# Reshaping a nanobody against a copper-binding protein

The target is a copper-binding protein from Burkholderiales, possibly a single domain of a larger chain.

Target sequence: MTNGVVQAVDASEGVVTLKHGEIVNMQMPAMTMPFSVADKKALGAVKTGDNVRFRVEMVKNPPTVTRIEPAR

Starting nanobody: QVQLQESGGGLVQPGGSLRLSCAASGLTEDLLAIGWFRQAPGKEREFVAMIYWYIPYADYADSVKGRFTISRDNGKNTVYLQMDSLKPEDTAVYYCAAIDPTGYRLRRPESYSSWGQGTQVTVSS

Here is the predicted structure of the unmutated complex.
């Protein structure tokens, strides 16, 4: 799981933009990036400015957020 | 601002090959991806291929899959489009474009904020 801050949410398109730290399993540096979300319903619990924990996986080639939740 | 300059276009016979280059300068830390688009006369600009700047992921339009290959040379700030098995319907002006994280529809030209001047590719017998 990686920590990030929500920069934008497009729940209808199932996209969340995250400012995040390094994601080592993806060889992805700290950056801001839009992600498709596997379960669009999870986006109902997050908003711009929220601290979140999330997981990214290579699902059918594009990097995809497979889990996202508010961070404590 | 990112500045983009295409090169490598030209006239080629059907079945031939060309390699397009997109030289980038003025890079910012916010660069998400570089894409190639093309526009034939009287048609809308259409997606060809894209590559993320920081991760090894590329995407292609169905019409070019298996024939075109996008790549990036980290040391030269240059993205390449290798075009093989060219067909007359590939004739167009080819543009490279840069997108930052405020856009996320990577196949849509409207999401790209910086554009090159274009390079003509003509496939004709």
């Amino acid at each position: 799981m990686t920590n990030g801050v929500v920069q934008a949410v497009d729940a209808s398109e199932g996209v969340v933009t995250l400012k995040h730290g390094e994601i080592v399993n993806m060889q992805m540096p700290a950056m801001t990036m839009p992600f498709s979300v596997a379960d669009k319903k999870a986006l109902g619990a997050v908003k711009t400015g929220d601290n979140v924990r999330f997981r990214v996986e290579m699902v059918k080639n594009p990097p995809t957020v497979t889990r996202i939740e508010p961070a404590r | 601002q990112v500045q983009l300059q295409e090169s490598g276009g030209g006239l080629v016979q059907p079945g031939g090959s060309l390699r397009l280059s997109c030289a980038a300068s003025g890079l910012t830390e916010d660069l998400l991806a570089i894409g190639w688009f093309r526009q034939a006369p009287g048609k809308e600009r259409e997606f060809v291929a894209m590559i993320y700047w920081y991760i090894p992921y590329a995407d292609y339009a169905d019409s070019v899959k298996g024939r075109f290959t996008i790549s990036r040379d980290n040391g030269k700030n240059t993205v390449y489009l290798q075009m093989d098995s060219l067909k007359p319907e590939d004739t167009a002006v080819y543009y490279c474009a840069a997108i930052d994280p405020t856009g996320y529809r990577l196949r849509r030209p409207e999401s790209y904020s910086s554009w090159g001047q274009g390079t003509q590719v003509t496939v004709s017998s």

The site combines a strand surface, including target Val15 and Met31 to Pro34, with loops carrying Met26 to Ala30 and Met58 to Pro63. It is rich in methionine and proline and also holds the acidic Asp10 and Glu13.

Every structure and binding outcome here is a computed prediction, with no affinity experiment behind it. Substitutions are always in the nanobody, and numbering runs sequentially along each chain rather than following an antibody scheme.

## p.Tyr52Pro + p.Tyr54Gln

In CDR2, Tyr52 rests on target Met33 and Tyr54 on target Pro29. This variant and the starting design are predicted to bind about equally: true or false?

False; it fares far worse and is dropped. No reliable bound arrangement emerges. Losing the rings may remove hydrophobic support, and proline may distort the loop.

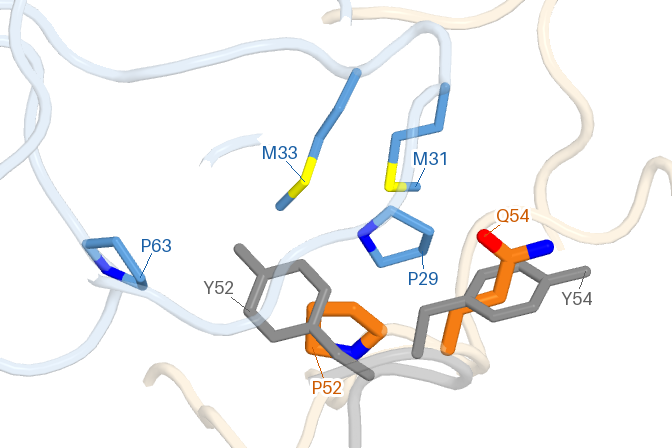
The p.Tyr52Pro + p.Tyr54Gln substitutions near target Pro29, Met31, Met33 and Pro63, with old side chains gray, new ones orange and target residues blue. Throughout, dashed lines are the polar contacts of just the one model drawn; the description keeps to bonds found in a majority of the models.

## p.Pro101Tyr

Pro101, in CDR3, lies against target Thr32. What verdict would you give tyrosine here?

Favourable; predicted binding goes up, making this the running best. Tyr101 still meets Thr32, while binder Pro56 gains target Gln27 and binder Tyr104 stops packing against target Asp10. A broad ring may cover the strand better, or removing proline may let the loop settle.

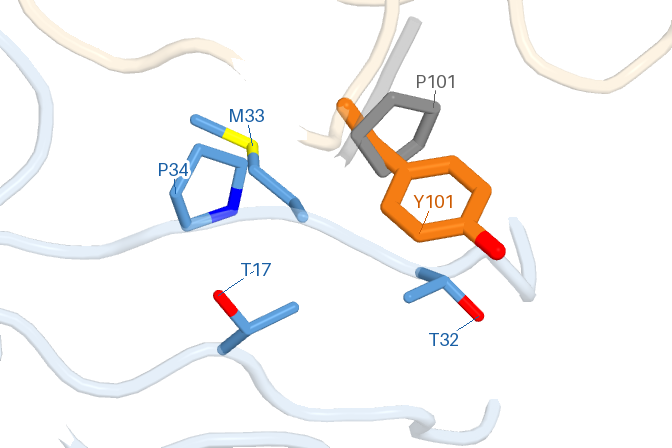
The p.Pro101Tyr substitution beside target Thr17, Thr32, Met33 and Pro34.

## p.Tyr57Asn

Tyr57, in CDR2, leans on target Met58, Asn61, Pro62 and Pro63. Up, down or flat: predicted binding with asparagine?

Flat, so the running best stands. Asn57 hydrogen-bonds to the target's Met58 backbone and Asn61. These polar links plausibly compensate for the lost ring.

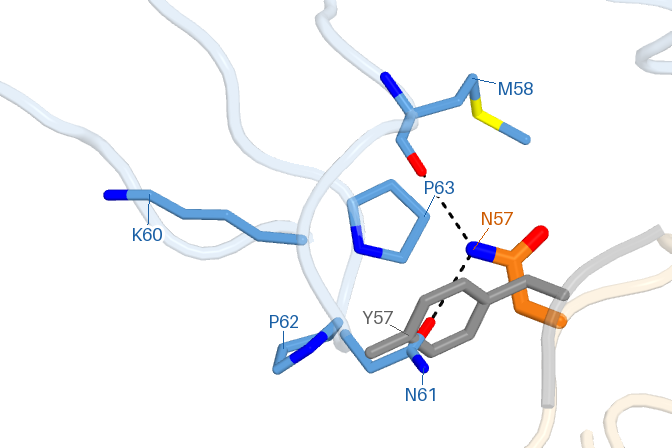
The p.Tyr57Asn substitution beside target Met58 and Lys60 to Pro63.

## p.Tyr101Phe + p.Arg105Gln

Tyr101 contacts target Thr32, and Arg105, also in CDR3, forms a salt bridge with target Glu13. Does this pair raise, lower or preserve predicted binding?

It lowers it and is discarded. Phe101 keeps Thr32, but neutral Gln105 only grazes Glu13. The broken charge pair is a likely cause, though the missing tyrosine hydroxyl could also matter.

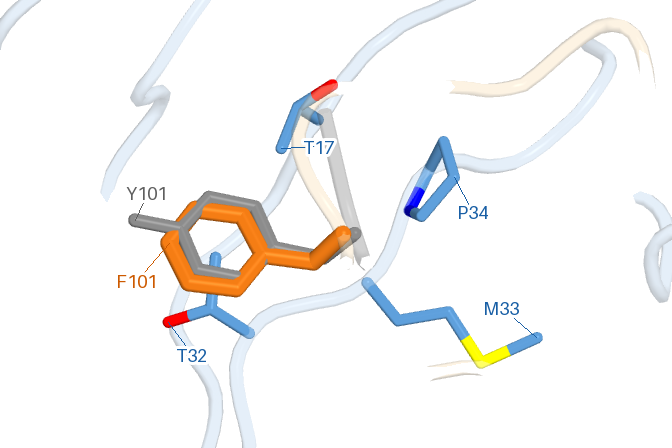
The p.Tyr101Phe substitution near target Thr17, Thr32, Met33 and Pro34.

## p.Tyr54Pro + p.Tyr57Ile + p.Tyr101Pro

Tyr54 covers target Pro29 and Met31, Tyr57 meets the target's Met58 loop, and Tyr101 touches target Thr32. How is this variant expected to bind compared with the running best?

Far more weakly, and it is set aside. Its position on the target is uncertain. Removing these rings while adding rigid prolines may disrupt both loops, and it also undoes the earlier gain at 101.

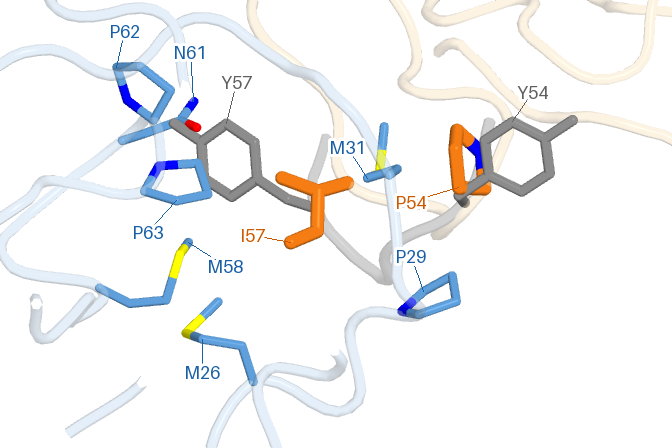
The p.Tyr57Ile and p.Tyr54Pro substitutions near target Pro29, Met31, Met58 and Asn61 to Pro63.

## p.Tyr54Arg + p.Leu106Phe

Tyr54 sits on target Pro29 and Met31, while Leu106, in CDR3, has no consistent partner. True or false: predicted binding stays about the same?

False; it improves, and both substitutions are carried forward. Arg54 retains Pro29, and Phe106 reaches target Asn61 and Pro62. Aromatic rings stack well against proline, which could explain the gain, although this step cannot separate the two changes.

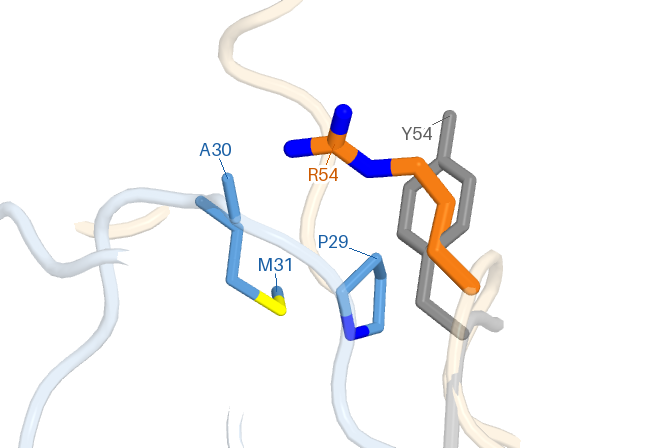
The p.Tyr54Arg substitution beside target Pro29, Ala30 and Met31.

## p.Tyr57Val

In the running best, Tyr57 now rests against target Met58. What is your verdict on valine?

Neutral; predicted binding is level, and tyrosine stays. Val57 holds the Met58 contact, and binder Asp59 gains a hydrogen bond to target Asn61. As with asparagine, the ring seems dispensable here.

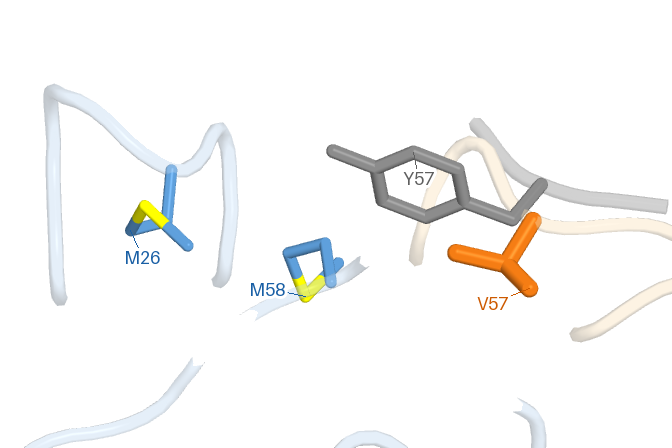
The p.Tyr57Val substitution near target Met26 and Met58.

## p.Tyr52Val

Tyr52 nestles against target Met33 and Asn61, hydrogen-bonding to the latter. Does valine send predicted binding up, down or nowhere?

Sharply down, so Tyr52 remains. The variant finds no convincing placement. Valine is hydrophobic, but probably too short to span these residues, and its side chain cannot hydrogen-bond.

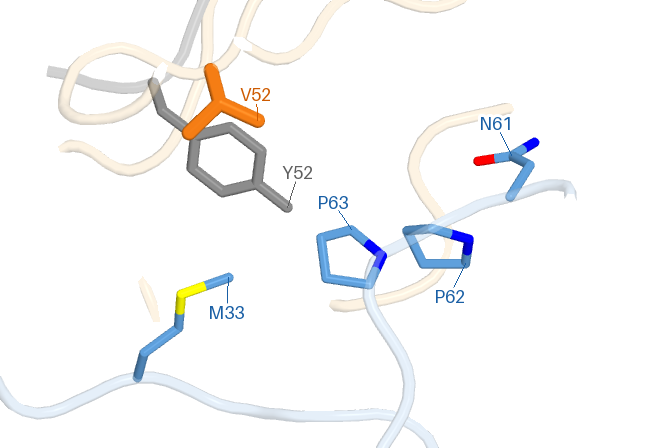
The p.Tyr52Val substitution near target Met33, Asn61, Pro62 and Pro63.

## p.Tyr104Arg

Tyr104, in CDR3, hydrogen-bonds to target Asp10 and lies across target Glu13, Val15 and Pro34. Consider arginine: does it raise, lower or preserve predicted binding?

It lowers it greatly and is not kept. Arg104 forms a salt bridge with Asp10 and still touches Val15, but loses Glu13 and Pro34. An exposed charge pair apparently cannot replace a ring covering this patch.

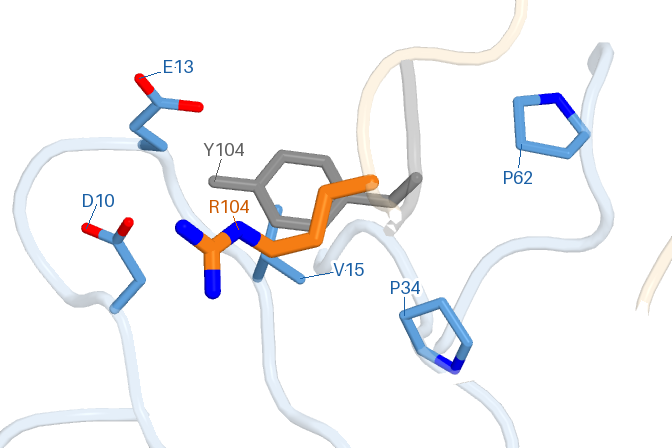
The p.Tyr104Arg substitution among target Asp10, Glu13, Val15 and Pro34.

## p.Tyr52Asp + p.Asp59Glu + p.Tyr101Phe

Tyr52 bridges target Met33 and Asn61, Asp59 in CDR2 brushes that same Asn61, and Tyr101 meets target Thr32. How should this variant's modelled binding compare with the running best?

It is much weaker, and nothing is carried forward. No dependable complex appears. Given the valine result, losing Tyr52 is the leading suspect, and aspartate is a poor partner for methionine, but the other changes may contribute.

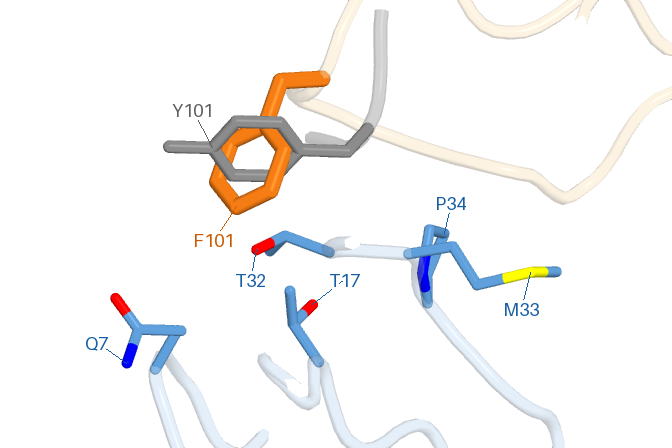
The p.Tyr101Phe substitution near target Gln7, Thr17 and Thr32 to Pro34.

## p.Ile55Phe

Ile55, in CDR2, tucks against target Met28 and Met33. The phenylalanine variant is predicted to bind about as well as the running best: true or false?

False; it does better and takes over. Phe55 keeps both methionines and adds target Met31 and Pro63, while binder Leu32 lets go of Met33. Flexible, sulfur-bearing methionines pack well around aromatic rings, so phenylalanine probably fills this cluster more completely.

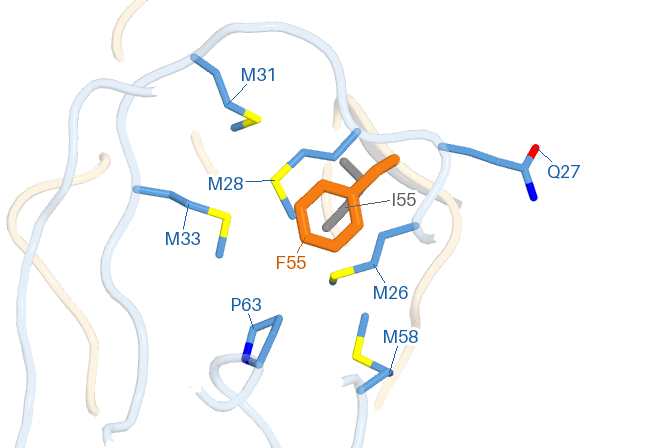
The p.Ile55Phe substitution among target Met26, Met28, Met31, Met33, Met58 and Pro63.

## p.Tyr52Gly

Tyr52 still contacts target Met33 and hydrogen-bonds to target Asn61. What verdict does glycine earn?

Strongly unfavourable; predicted binding plunges, and Tyr52 stays. Gly52 makes no lasting contact, and binder Phe106 loses Asn61. Binder Leu32 regains Met33 and other contacts shift, but these adjustments seemingly cannot fill the gap.

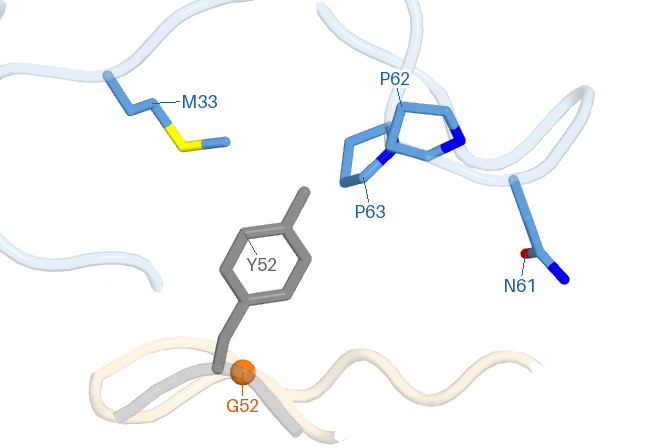
The p.Tyr52Gly substitution near target Met33 and Asn61 to Pro63.

## p.Tyr104Phe

Tyr104 touches target Asp10, Glu13, Val15 and Pro34, with a hydrogen bond to Asp10. Without its hydroxyl, is predicted binding up, down or flat?

Flat, leaving the running best unchanged. Phe104 gives up Asp10 but keeps the rest, while binder Arg105 loses some packing against Glu13. Alongside the arginine result, this suggests that the ring matters more than the bond to Asp10.

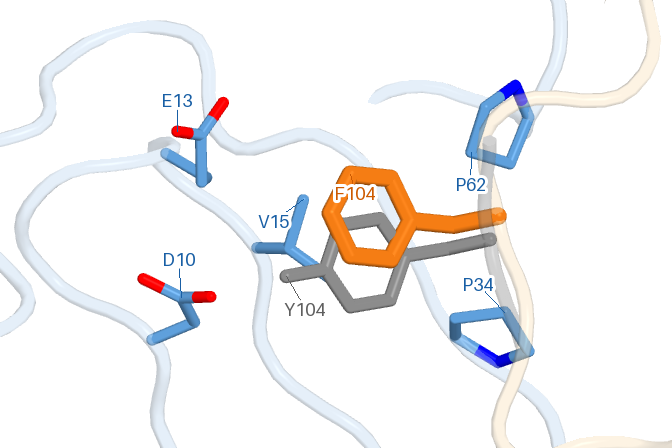
The p.Tyr104Phe substitution among target Asp10, Glu13, Val15 and Pro34.

## p.Tyr57Lys + p.Gly103Arg + p.Tyr104Phe

Tyr57 contacts target Met58 and Asn61. In CDR3, Gly103 skims target Pro34, and Tyr104 spans the Val15 patch and bonds to target Asp10. Do these substitutions raise, lower or preserve predicted binding?

They raise it, and all three enter the running best. Lys57 hydrogen-bonds to the target backbone at Met58 and Lys60 and lies along Met58, Asn61 and Pro63. Binder Asp59 gains a hydrogen bond to Asn61. Arg103 hardly reaches Pro34, and Phe104 keeps Glu13, Val15 and Pro34. Since Phe104 alone was neutral, the gain plausibly involves Lys57, Arg103 or both.

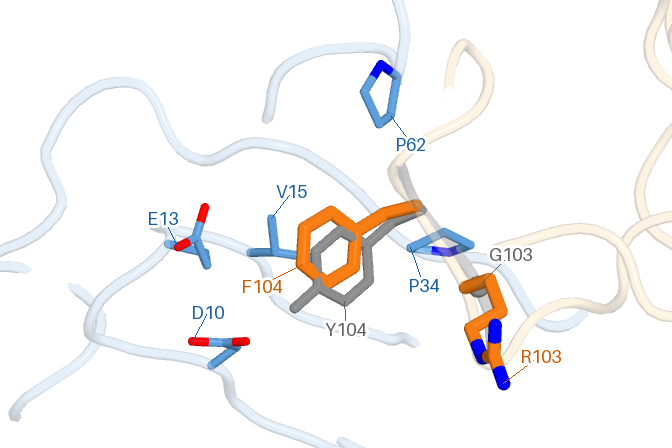
The p.Tyr104Phe and p.Gly103Arg substitutions near target Asp10, Glu13, Val15 and Pro34.

## p.Arg54Ile + p.Asp59Ser

Arg54 rests on target Pro29 and hydrogen-bonds to the target's Ala30 backbone, while Asp59 bonds to target Asn61. How does predicted binding compare with the running best?

It is far weaker, and both originals stay. The nanobody can no longer be placed with confidence. Isoleucine's side chain cannot hydrogen-bond and serine may fall short of Asn61, so either or both could be responsible.

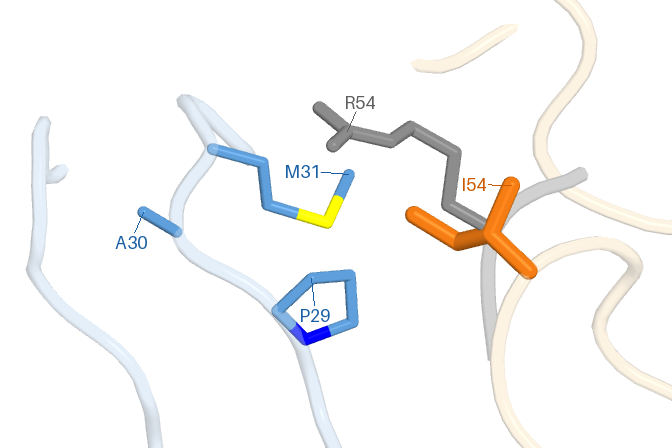
The p.Arg54Ile substitution beside target Pro29, Ala30 and Met31.

## p.Arg103Thr

Arg103 makes only glancing contact with target Pro34. True or false: threonine leaves predicted binding about equal?

False; the variant does worse, so arginine remains. Thr103 is just as marginal against Pro34, and the contacts do not explain the drop. Loop shape or longer-range electrostatics might be involved.

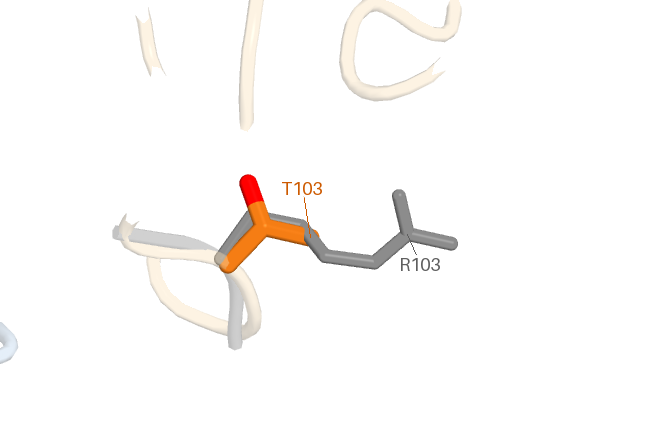
The p.Arg103Thr substitution, with no target residue close enough to be drawn.

## p.Phe104Leu

Phe104 lies over target Glu13, Val15 and Pro34. What verdict would you give leucine?

Unfavourable; predicted binding falls, and phenylalanine stays. Leu104 retains Val15 and Pro34 but misses Glu13. Hydrophobicity alone seems insufficient, since only the broad, flat rings of tyrosine and phenylalanine cover the whole patch.

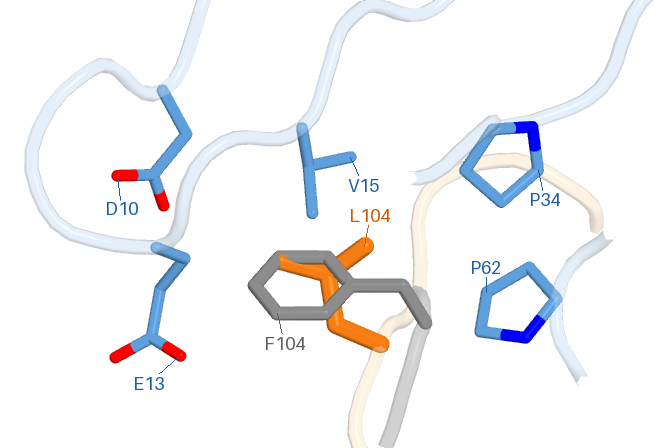
The p.Phe104Leu substitution among target Asp10, Glu13, Val15 and Pro34.

## p.Leu32Val + p.Arg103Gly

Binder Leu32, in CDR1, presses on target Pro34, which Arg103 only brushes. Up, down or flat for predicted binding?

Down by a wide margin, and the pair is dropped. Val32 loses Pro34 and merely grazes target Thr32 and Met33. Gly103 stays peripheral, and binder Lys57 loses target Pro63. Valine's shorter reach may compound the loss of Arg103, though their shares are unknown.

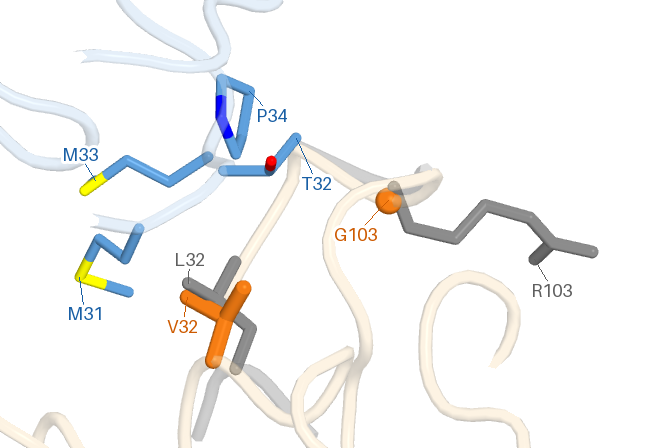
The p.Leu32Val and p.Arg103Gly substitutions near target Met31 to Pro34.

## p.Phe55Leu + p.Phe106Leu

Phe55 sits among target Met28, Met31, Met33 and Met58, and Phe106 against target Asn61 and Pro62. Do leucines raise, lower or preserve predicted binding?

They lower it, so both rings stay. Leu55 loses Met33, which binder Leu32 picks up, while Leu106 keeps its partners. Binder Lys57 loses its packing on Asn61, and Asp59 its hydrogen bond there. Poorer filling of the methionine cluster would fit the earlier isoleucine comparison, but position 106 may contribute too.

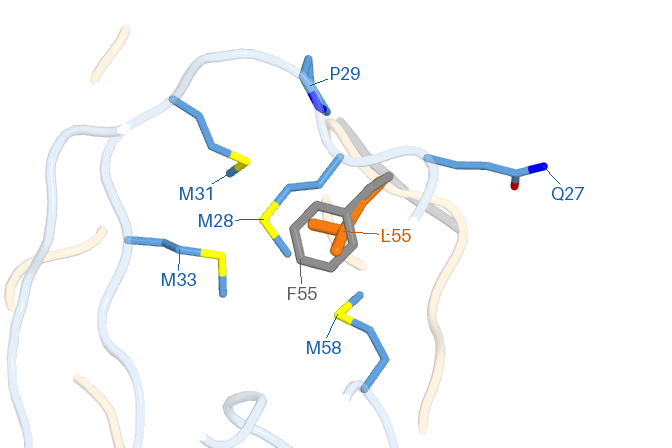
The p.Phe55Leu substitution among target Met28, Met31, Met33 and Met58.

## The resulting design

The overall best carries p.Tyr54Arg + p.Ile55Phe + p.Tyr57Lys + p.Pro101Tyr + p.Gly103Arg + p.Tyr104Phe + p.Leu106Phe. It is predicted to bind far better than the starting nanobody, with a confidently modelled interface.

Final sequence: QVQLQESGGGLVQPGGSLRLSCAASGLTEDLLAIGWFRQAPGKEREFVAMIYWRFPKADYADSVKGRFTISRDNGKNTVYLQMDSLKPEDTAVYYCAAIDYTRFRFRRPESYSSWGQGTQVTVSS

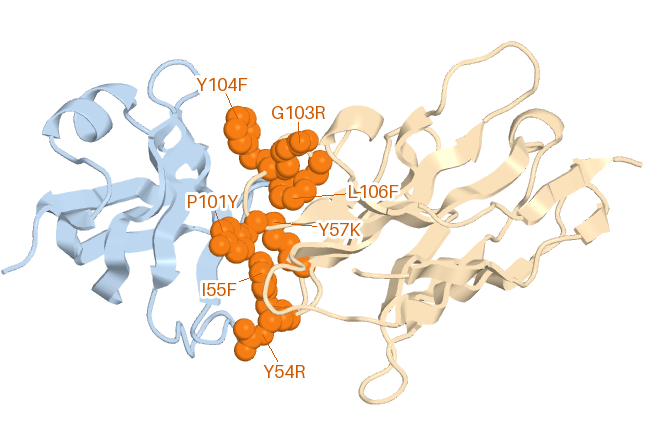
The whole final complex, with the target pale blue, the binder pale orange and side chains that differ from the start as orange spheres.

## What this target wants

The predictions favor aromatic side chains at the heart of the interface: Tyr52 between target Met33 and Asn61, Phe55 in the methionine cluster, and tyrosine or phenylalanine at 104 over target Val15 and Pro34. They also prefer tyrosine to proline at 101, against target Thr32.

Around these, they favor long polar side chains, with Arg54 and Lys57 reaching the target backbone and Arg105 pairing with target Glu13. Binder Asp59 and Phe106 engage the target's Asn61 loop, and Leu32 rests on target Pro34. All these preferences rest on combined substitutions, so they are less certain, and position 57 also tolerates asparagine or valine. Arginine beats threonine at 103 for reasons the contacts leave open.

The predictions argue against shrinking Tyr52, replacing the ring at 104 with arginine or leucine, or putting a smaller aliphatic residue at 55. Proline at 52 or 54 also looks risky, though it was only tried alongside other changes.